Antibody Fv mutations against a Chloroflexota translation elongation factor-like protein

A loop histidine marks the site on this target, a translation elongation factor-like protein from Chloroflexota, and hydrogen-bonds to the starting antibody's CDR-L3 backbone. All structures and binding effects here are computed, not measured.

Target: METYIGVVTHYYNHLGVAVLALSGELKAGDVVHLRGHSTDFYQEARSIEIHHHQVEMGRPGEDIALKVLGPVHEGDKVFLAPEATPTDPAEIDEQWLDEWAR

Starting Fv: VH: QVQLQQSGPELVKPGVSVKISCKASGYTFTDYNIYWVKQRPGQGLEWIGWIDPKNGETKYNEKFKGKATLTADTSSSTASMQLSSLTSEDSAVYFCARLYQERLDYWGQGTSVTVSS VL: DIVLTQSPASLAVSLGQRATISCRASESLDYFLDDYLNWYQQKPGQPPKLLIYRASSLRSGIPARFSGSGSRTDFTLTINPVEADDVATYYCQQGLSDAVTFGSGTKLEIK

H: and L: mark the antibody's heavy and light chains, and target residues carry no prefix. Numbering is sequential along each chain. Each mutant is made from the incumbent, the best design so far.

Mutant 1. H:Arg98→Ile and H:Leu99→His alter CDR-H3, where the arginine has no stable contact and the leucine grazes Asn13 and His14. Once they are introduced, predicted binding is neither tighter nor weaker, and the incumbent stays. H:His99 rests against His14 and H:Tyr106 reaches Leu97, but H:Tyr100 loses its hydrogen bond to the Leu69 backbone. Gains and losses may cancel.

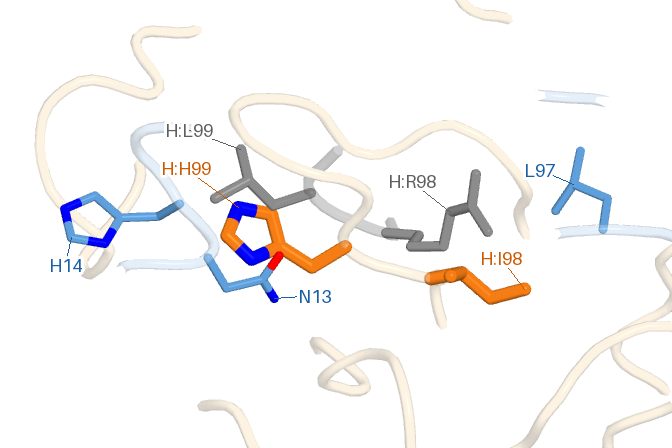
H:Arg98→Ile and H:Leu99→His near Asn13, His14 and Leu97, with old side chains gray, new ones orange and target residues blue. In every panel, a dashed line is a polar contact in that particular model; the text counts only contacts that most of the models share.

Mutant 2. H:Gln101→Ser in CDR-H3 accompanies L:Leu33→Ile in CDR-L1. The glutamine lies against Leu15 and Gly16 and hydrogen-bonds to the Leu15 and Val68 backbones, while the leucine touches Ser47. This variant is predicted to associate far less readily than the incumbent and is dropped. No reliable pose emerges. Serine may be too short to reach Val68, but the mutations are not separated.

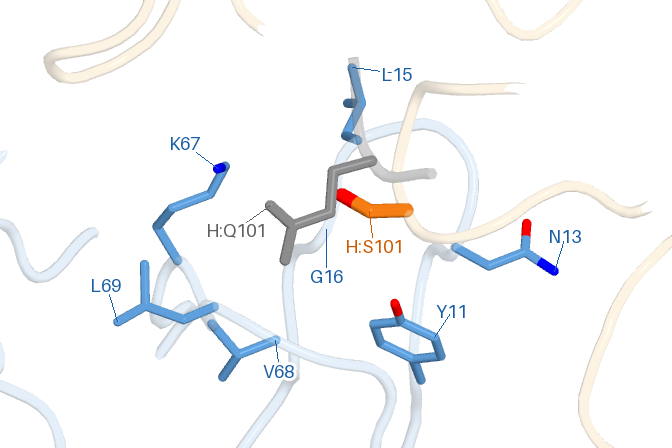
H:Gln101→Ser near Leu15, Gly16 and Val68.

Mutant 3. H:Asp31→Ser and H:Tyr32→Val replace CDR-H1 residues that touch Pro71, the aspartate also hydrogen-bonding to His73. Predicted binding is on par with that of the incumbent, which stays. The H:Ser31 backbone bonds to Asn13, and H:Val32 brushes Asn13 and Trp96. The original contacts appear replaceable.

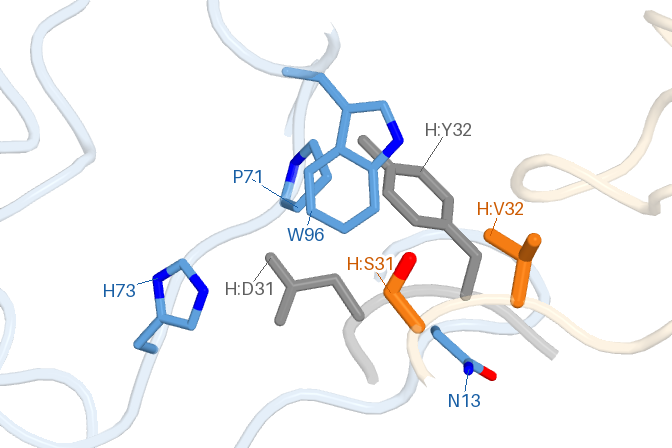
H:Asp31→Ser and H:Tyr32→Val near Asn13, Pro71, His73 and Trp96.

Mutant 4. H:Gly26→Ile changes a CDR-H1 residue with no stable contact. H:Tyr100→Phe changes a CDR-H3 residue that leans on Pro71 and Asp93 and hydrogen-bonds to Asp93 and the Leu69 backbone. The model suggests that the pair leaves affinity higher than before, and this mutant becomes the incumbent. H:Phe100 settles on Gly70, H:Ile26 grazes the target's Trp100, and L:Asp34 gains a salt bridge with Lys67. A nonpolar ring may be cheaper to bury here, though neither mutation is tested alone.

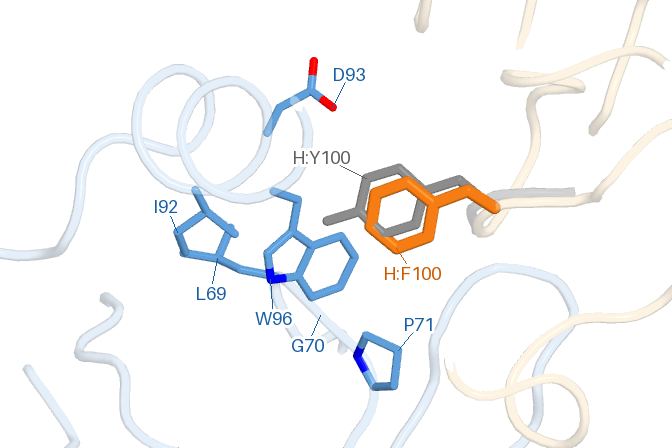
H:Tyr100→Phe near Leu69, Gly70, Pro71 and Asp93.

Mutant 5. H:Gln101→Asn shortens the residue that contacts Leu15 and Gly16 and now hydrogen-bonds to the Val68 and Leu69 backbones. The expected effect on affinity is detrimental, so glutamine stays. Asparagine keeps the Leu15 and Gly16 contacts but loses Val68 and Leu69, probably because its amide falls a methylene short.

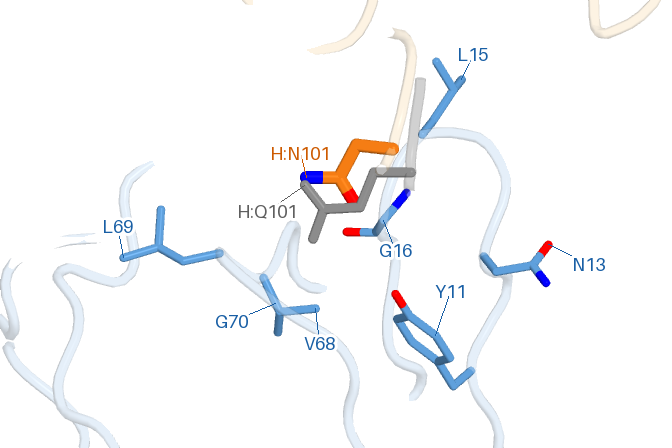
H:Gln101→Asn near Leu15, Gly16, Val68 and Leu69.

Mutant 6. H:Lys54→Asn changes a CDR-H2 residue that skims Tyr11 and Asn13, and H:Gln101→Glu replaces the amide bonded to Val68 and Leu69. With both introduced, the Fv becomes a far weaker predicted binder, and neither is kept. It cannot be placed with confidence. Glutamate cannot donate hydrogen bonds to backbone carbonyls, a plausible cause, although H:Asn54 may contribute.

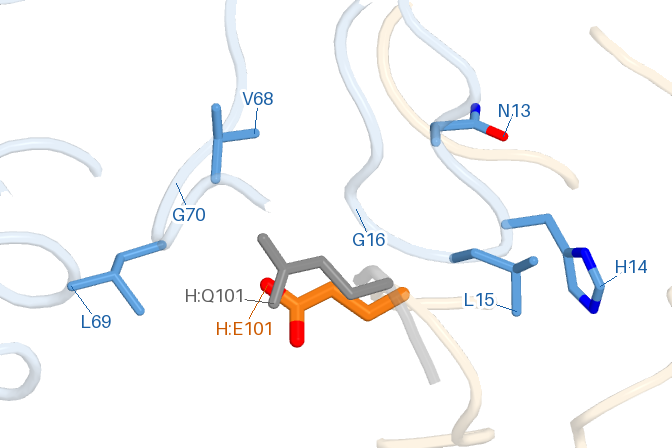
H:Gln101→Glu near Gly16, Val68 and Leu69.

Mutant 7. L:Leu33→Pro and L:Asp34→Pro alter CDR-L1. The leucine touches Arg46 and Ser47, with a backbone hydrogen bond to Arg46, and the aspartate forms salt bridges with Arg46 and Lys67. The variant is predicted to associate far less readily and is discarded. Its pose is uncertain. Adjacent prolines remove backbone amide hydrogens and the negative charge, and may distort the loop.

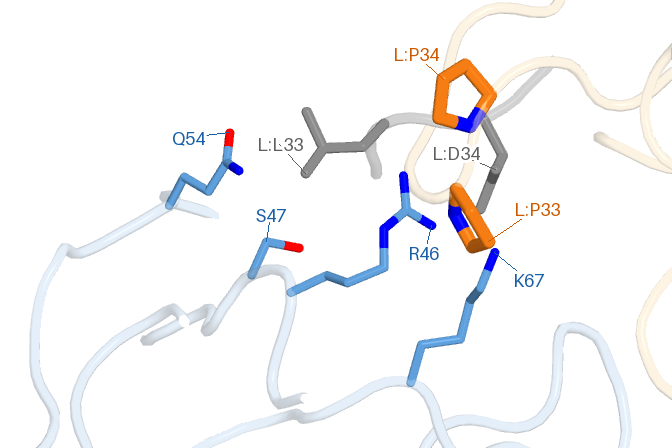
L:Leu33→Pro and L:Asp34→Pro laid onto the incumbent's pose near Arg46, Ser47 and Lys67.

Mutant 8. H:Asn33→Glu changes a CDR-H1 residue that hydrogen-bonds to Asn13. Computed binding is better than that of the incumbent, and the mutation is carried forward. Glutamate keeps that bond, and the H:Leu99 and H:Gln101 backbones now bond to Asn13 too. H:Gln101 gains Tyr11 and releases Leu69, while H:Asp31 leaves Pro71. The longer, charged acceptor may help seat the Asn13 loop against CDR-H3.

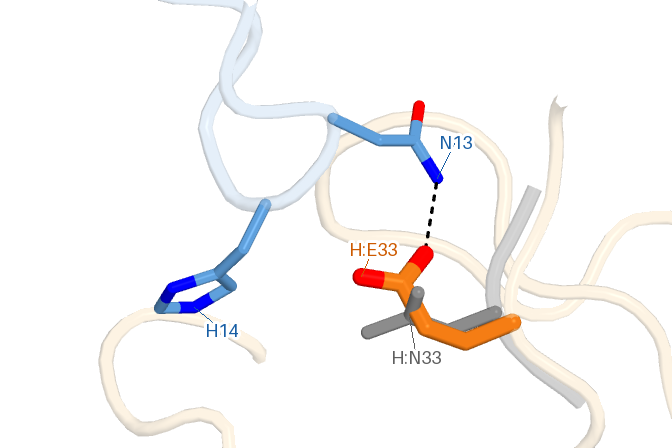
H:Asn33→Glu near Asn13 and His14.

Mutant 9. H:Glu102→Gly removes a CDR-H3 side chain that pairs with Lys67 in the starting design but now only grazes Leu15. Modelled affinity is higher than before, making this the incumbent. H:Gly102 forms a main-chain hydrogen bond with the His14 backbone, and L:Tyr36 bonds to the Leu15 backbone, although H:Gln101 loses its Leu15 contacts. A small residue probably lets the backbones approach.

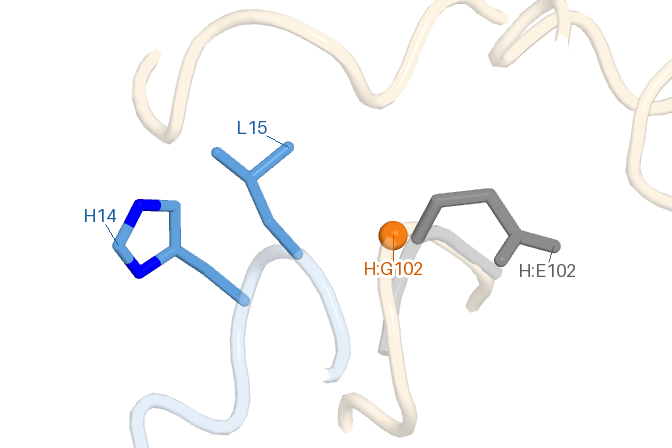
H:Glu102→Gly near His14 and Leu15.

Mutant 10. H:Phe100→His replaces the ring on Gly70 and Pro71, and H:Tyr106→Ser trims a CDR-H3 residue that brushes the target's Leu97 and Asp98. The predicted effect on affinity is detrimental, and the incumbent stands. H:His100 only skims Asn13, Pro71 and Asp93, and H:Ser106 makes no lasting contact. This fits a preference for a nonpolar ring at H:100, though losing the tyrosine may also matter.

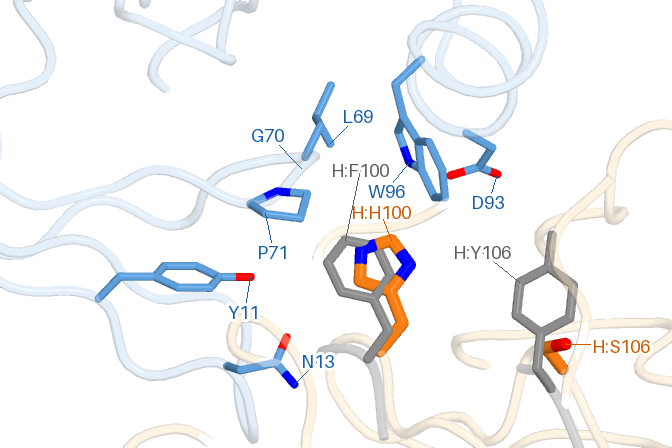
H:Phe100→His and H:Tyr106→Ser near Gly70, Pro71, Asp93 and Trp96.

Mutant 11. H:Gly102→Ala adds a methyl to the residue bonded to His14. L:Phe32→Arg replaces a CDR-L1 ring lying across Ser47, Glu49 and Lys67. Once both are introduced, the Fv becomes a tighter predicted binder and the new incumbent. H:Ala102 keeps the backbone bond. L:Arg32 covers the same residues as the ring, adding a salt bridge with Glu49 and hydrogen bonds to Ser47 and the Ala65 backbone. That polar match is a likely reason, but alanine's share is unknown.

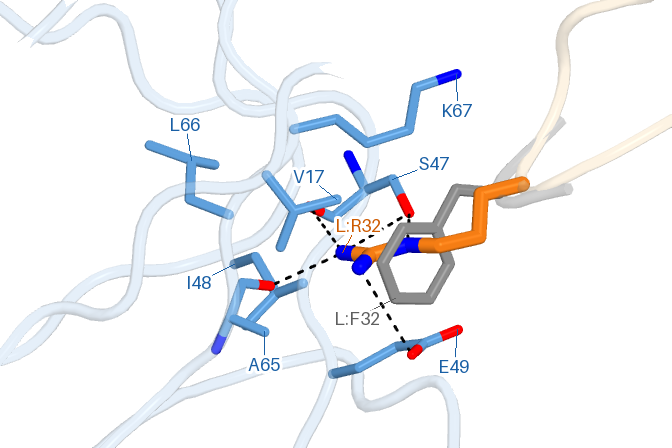
L:Phe32→Arg near Ser47, Glu49, Ala65 and Lys67.

Mutant 12. H:Gln101→Ser, now alone, replaces a residue that touches Gly16 and bonds to Tyr11 and the Asn13 and Val68 backbones. The variant is expected to associate far less readily than the incumbent and is dropped. Serine merely brushes the stretch from Asn13 to Gly16. It seems too short to bridge Tyr11 and Val68, and this mutation could account for mutant 2 by itself.

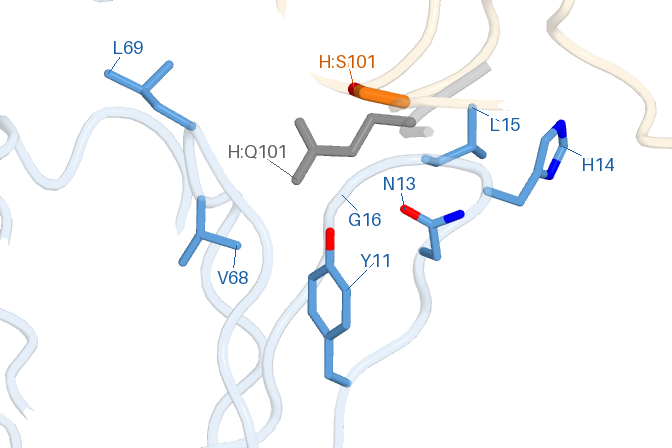
H:Gln101→Ser near Tyr11, Asn13, Gly16 and Val68.

Mutant 13. H:Tyr32→His changes a ring that grazes Asn13, Pro71 and Trp96, and L:Gly95→Ala changes a CDR-L3 residue whose backbone bonds to His14. Predicted binding is far worse than that of the incumbent, which stays. L:Ala95 keeps the bond, and H:His32 meets Trp96 while H:Val2 and H:Tyr106 lose it. The contacts do not readily explain so large a loss, though the added methyl might strain CDR-L3.

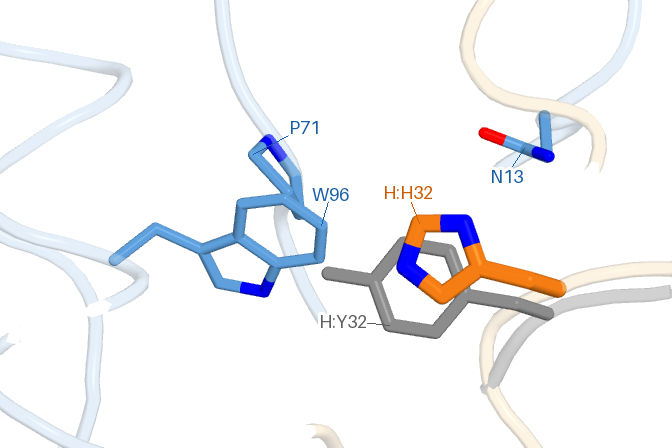
H:Tyr32→His near Asn13, Pro71 and Trp96.

Mutant 14. H:Glu33→Trp puts an indole in place of the carboxylate bonded to Asn13. The model suggests that this leaves affinity far lower, so glutamate stays. Tryptophan presses against Asn13 and His14 without the hydrogen bond, and H:Leu99 loses its own bond to Asn13. Bulk apparently cannot substitute for a polar acceptor here.

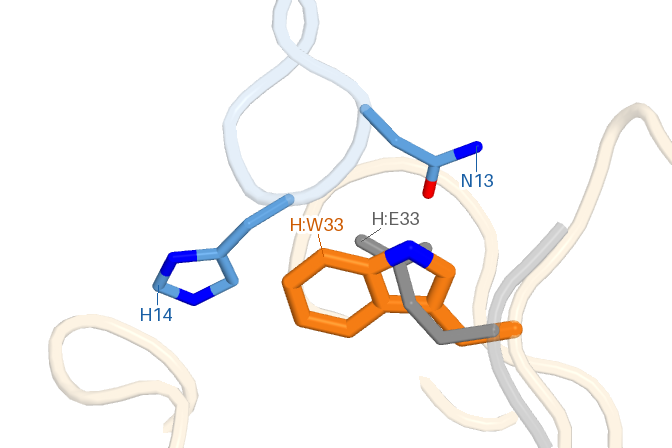
H:Glu33→Trp near Asn13 and His14.

Mutant 15. H:Arg98→Lys changes a residue now resting on Trp96, and L:Leu96→Phe changes a CDR-L3 residue whose backbone bonds to His14. The computed effect on affinity is detrimental, and neither is kept. H:Lys98 contacts Trp100 instead of Trp96, while L:Phe96 retains the bond. Either the shift away from Trp96 or the added bulk could be responsible.

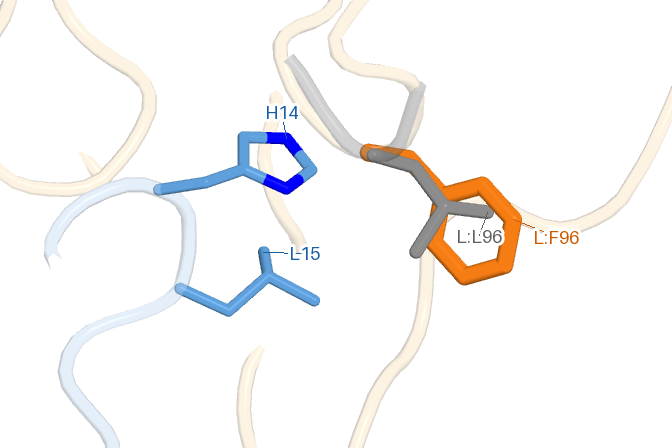
L:Leu96→Phe near His14 and Leu15.

Mutant 16. L:Ser60→Lys changes a CDR-L2 residue that touches and hydrogen-bonds to Glu94. With lysine in place, the Fv is predicted to bind neither more tightly nor more weakly, and the incumbent stays. L:Lys60 forms a salt bridge with Glu94 and reaches Ala90, while H:Val2 loses Trp96. The ion pair may only repay the cost of desolvating and ordering a flexible side chain.

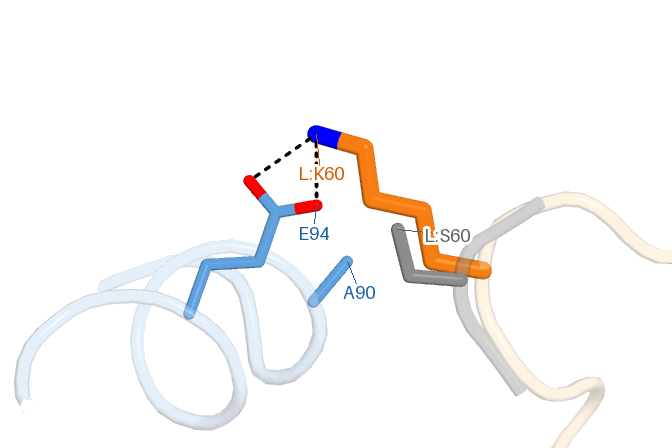
L:Ser60→Lys near Ala90 and Glu94.

Mutant 17. L:Arg32→Tyr replaces the partner of Ser47, Glu49, Ala65 and Lys67, and L:Tyr53→Thr shortens a framework residue hydrogen-bonded to Asp93. The variant is predicted to associate less readily and is set aside. L:Tyr32 lies against Ser47 and Gln54 and keeps the backbone bond to Lys67, but lacks the salt bridge. L:Thr53 has no stable contact. Both losses plausibly contribute.

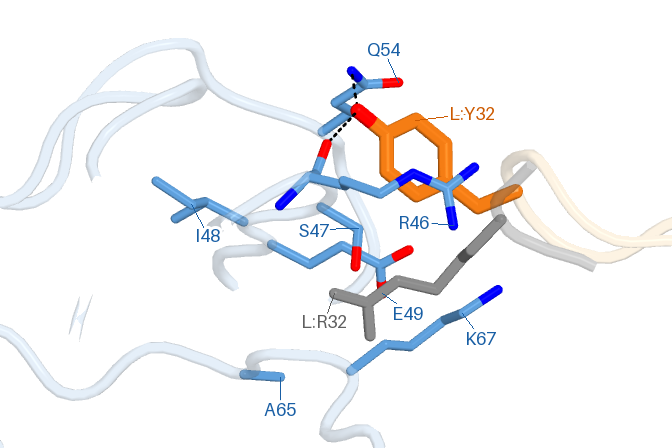
L:Arg32→Tyr near Ser47, Glu49, Gln54 and Lys67.

Mutant 18. H:Ile26→His changes a residue with no persistent contact, and L:Ser60→Ala removes the hydroxyl bonded to Glu94. Predicted binding is on par with that of the incumbent, which is retained. H:His26 grazes the target's Trp100 and Ala101, and L:Ala60 still touches Glu94. Both positions appear tolerant, hinting that H:Phe100 matters more than H:Ile26 in mutant 4.

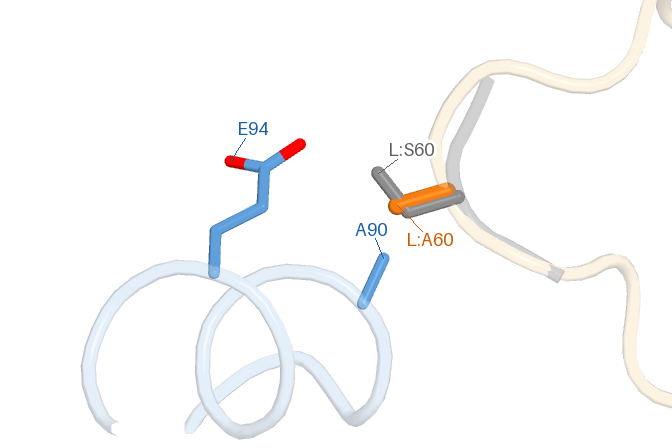
L:Ser60→Ala near Ala90 and Glu94.

The best design overall is mutant 11, which differs from the start by H:Gly26→Ile, H:Asn33→Glu, H:Tyr100→Phe, H:Glu102→Ala and L:Phe32→Arg. It is predicted to bind far better than the starting Fv, and its interface is modelled with confidence.

Final Fv: VH: QVQLQQSGPELVKPGVSVKISCKASIYTFTDYEIYWVKQRPGQGLEWIGWIDPKNGETKYNEKFKGKATLTADTSSSTASMQLSSLTSEDSAVYFCARLFQARLDYWGQGTSVTVSS VL: DIVLTQSPASLAVSLGQRATISCRASESLDYRLDDYLNWYQQKPGQPPKLLIYRASSLRSGIPARFSGSGSRTDFTLTINPVEADDVATYYCQQGLSDAVTFGSGTKLEIK

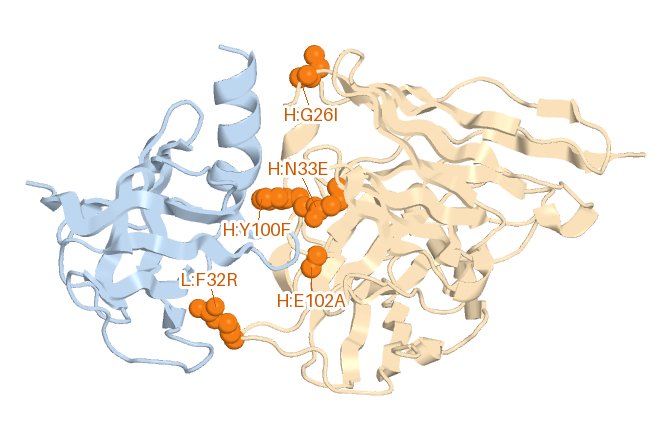
The final complex, with the target pale blue, the Fv pale orange and side chains that differ from the start as orange spheres.

Against this target, the predictions favor close hydrogen bonding to the loop around Asn13 and His14. That means glutamate at H:33, a small residue at H:102, and a CDR-L3 backbone that holds His14. They favor glutamine at H:101 over every replacement tried, probably because it has both the length and the amide to link Tyr11 with the Val68 backbone.

On the evidence of paired mutations, they also favor a nonpolar ring at H:100 over Gly70 and Pro71, and arginine at L:32 facing Ser47 and Glu49. Complementary charges complete the modelled interface, with L:Asp34 meeting Arg46 and Lys67 and H:Arg103 meeting Asp93. Positions H:26, H:31 and L:60 appear permissive, and an added salt bridge to Glu94 brings no predicted gain.

The predictions argue against shortening H:Gln101 or making it acidic, a bulky aromatic at H:33, and paired prolines at L:33 and L:34. They also disfavor H:Tyr32→His with L:Gly95→Ala, and H:Arg98→Lys with L:Leu96→Phe, pairs that each enlarge a CDR-L3 residue and rearrange the contacts on Trp96.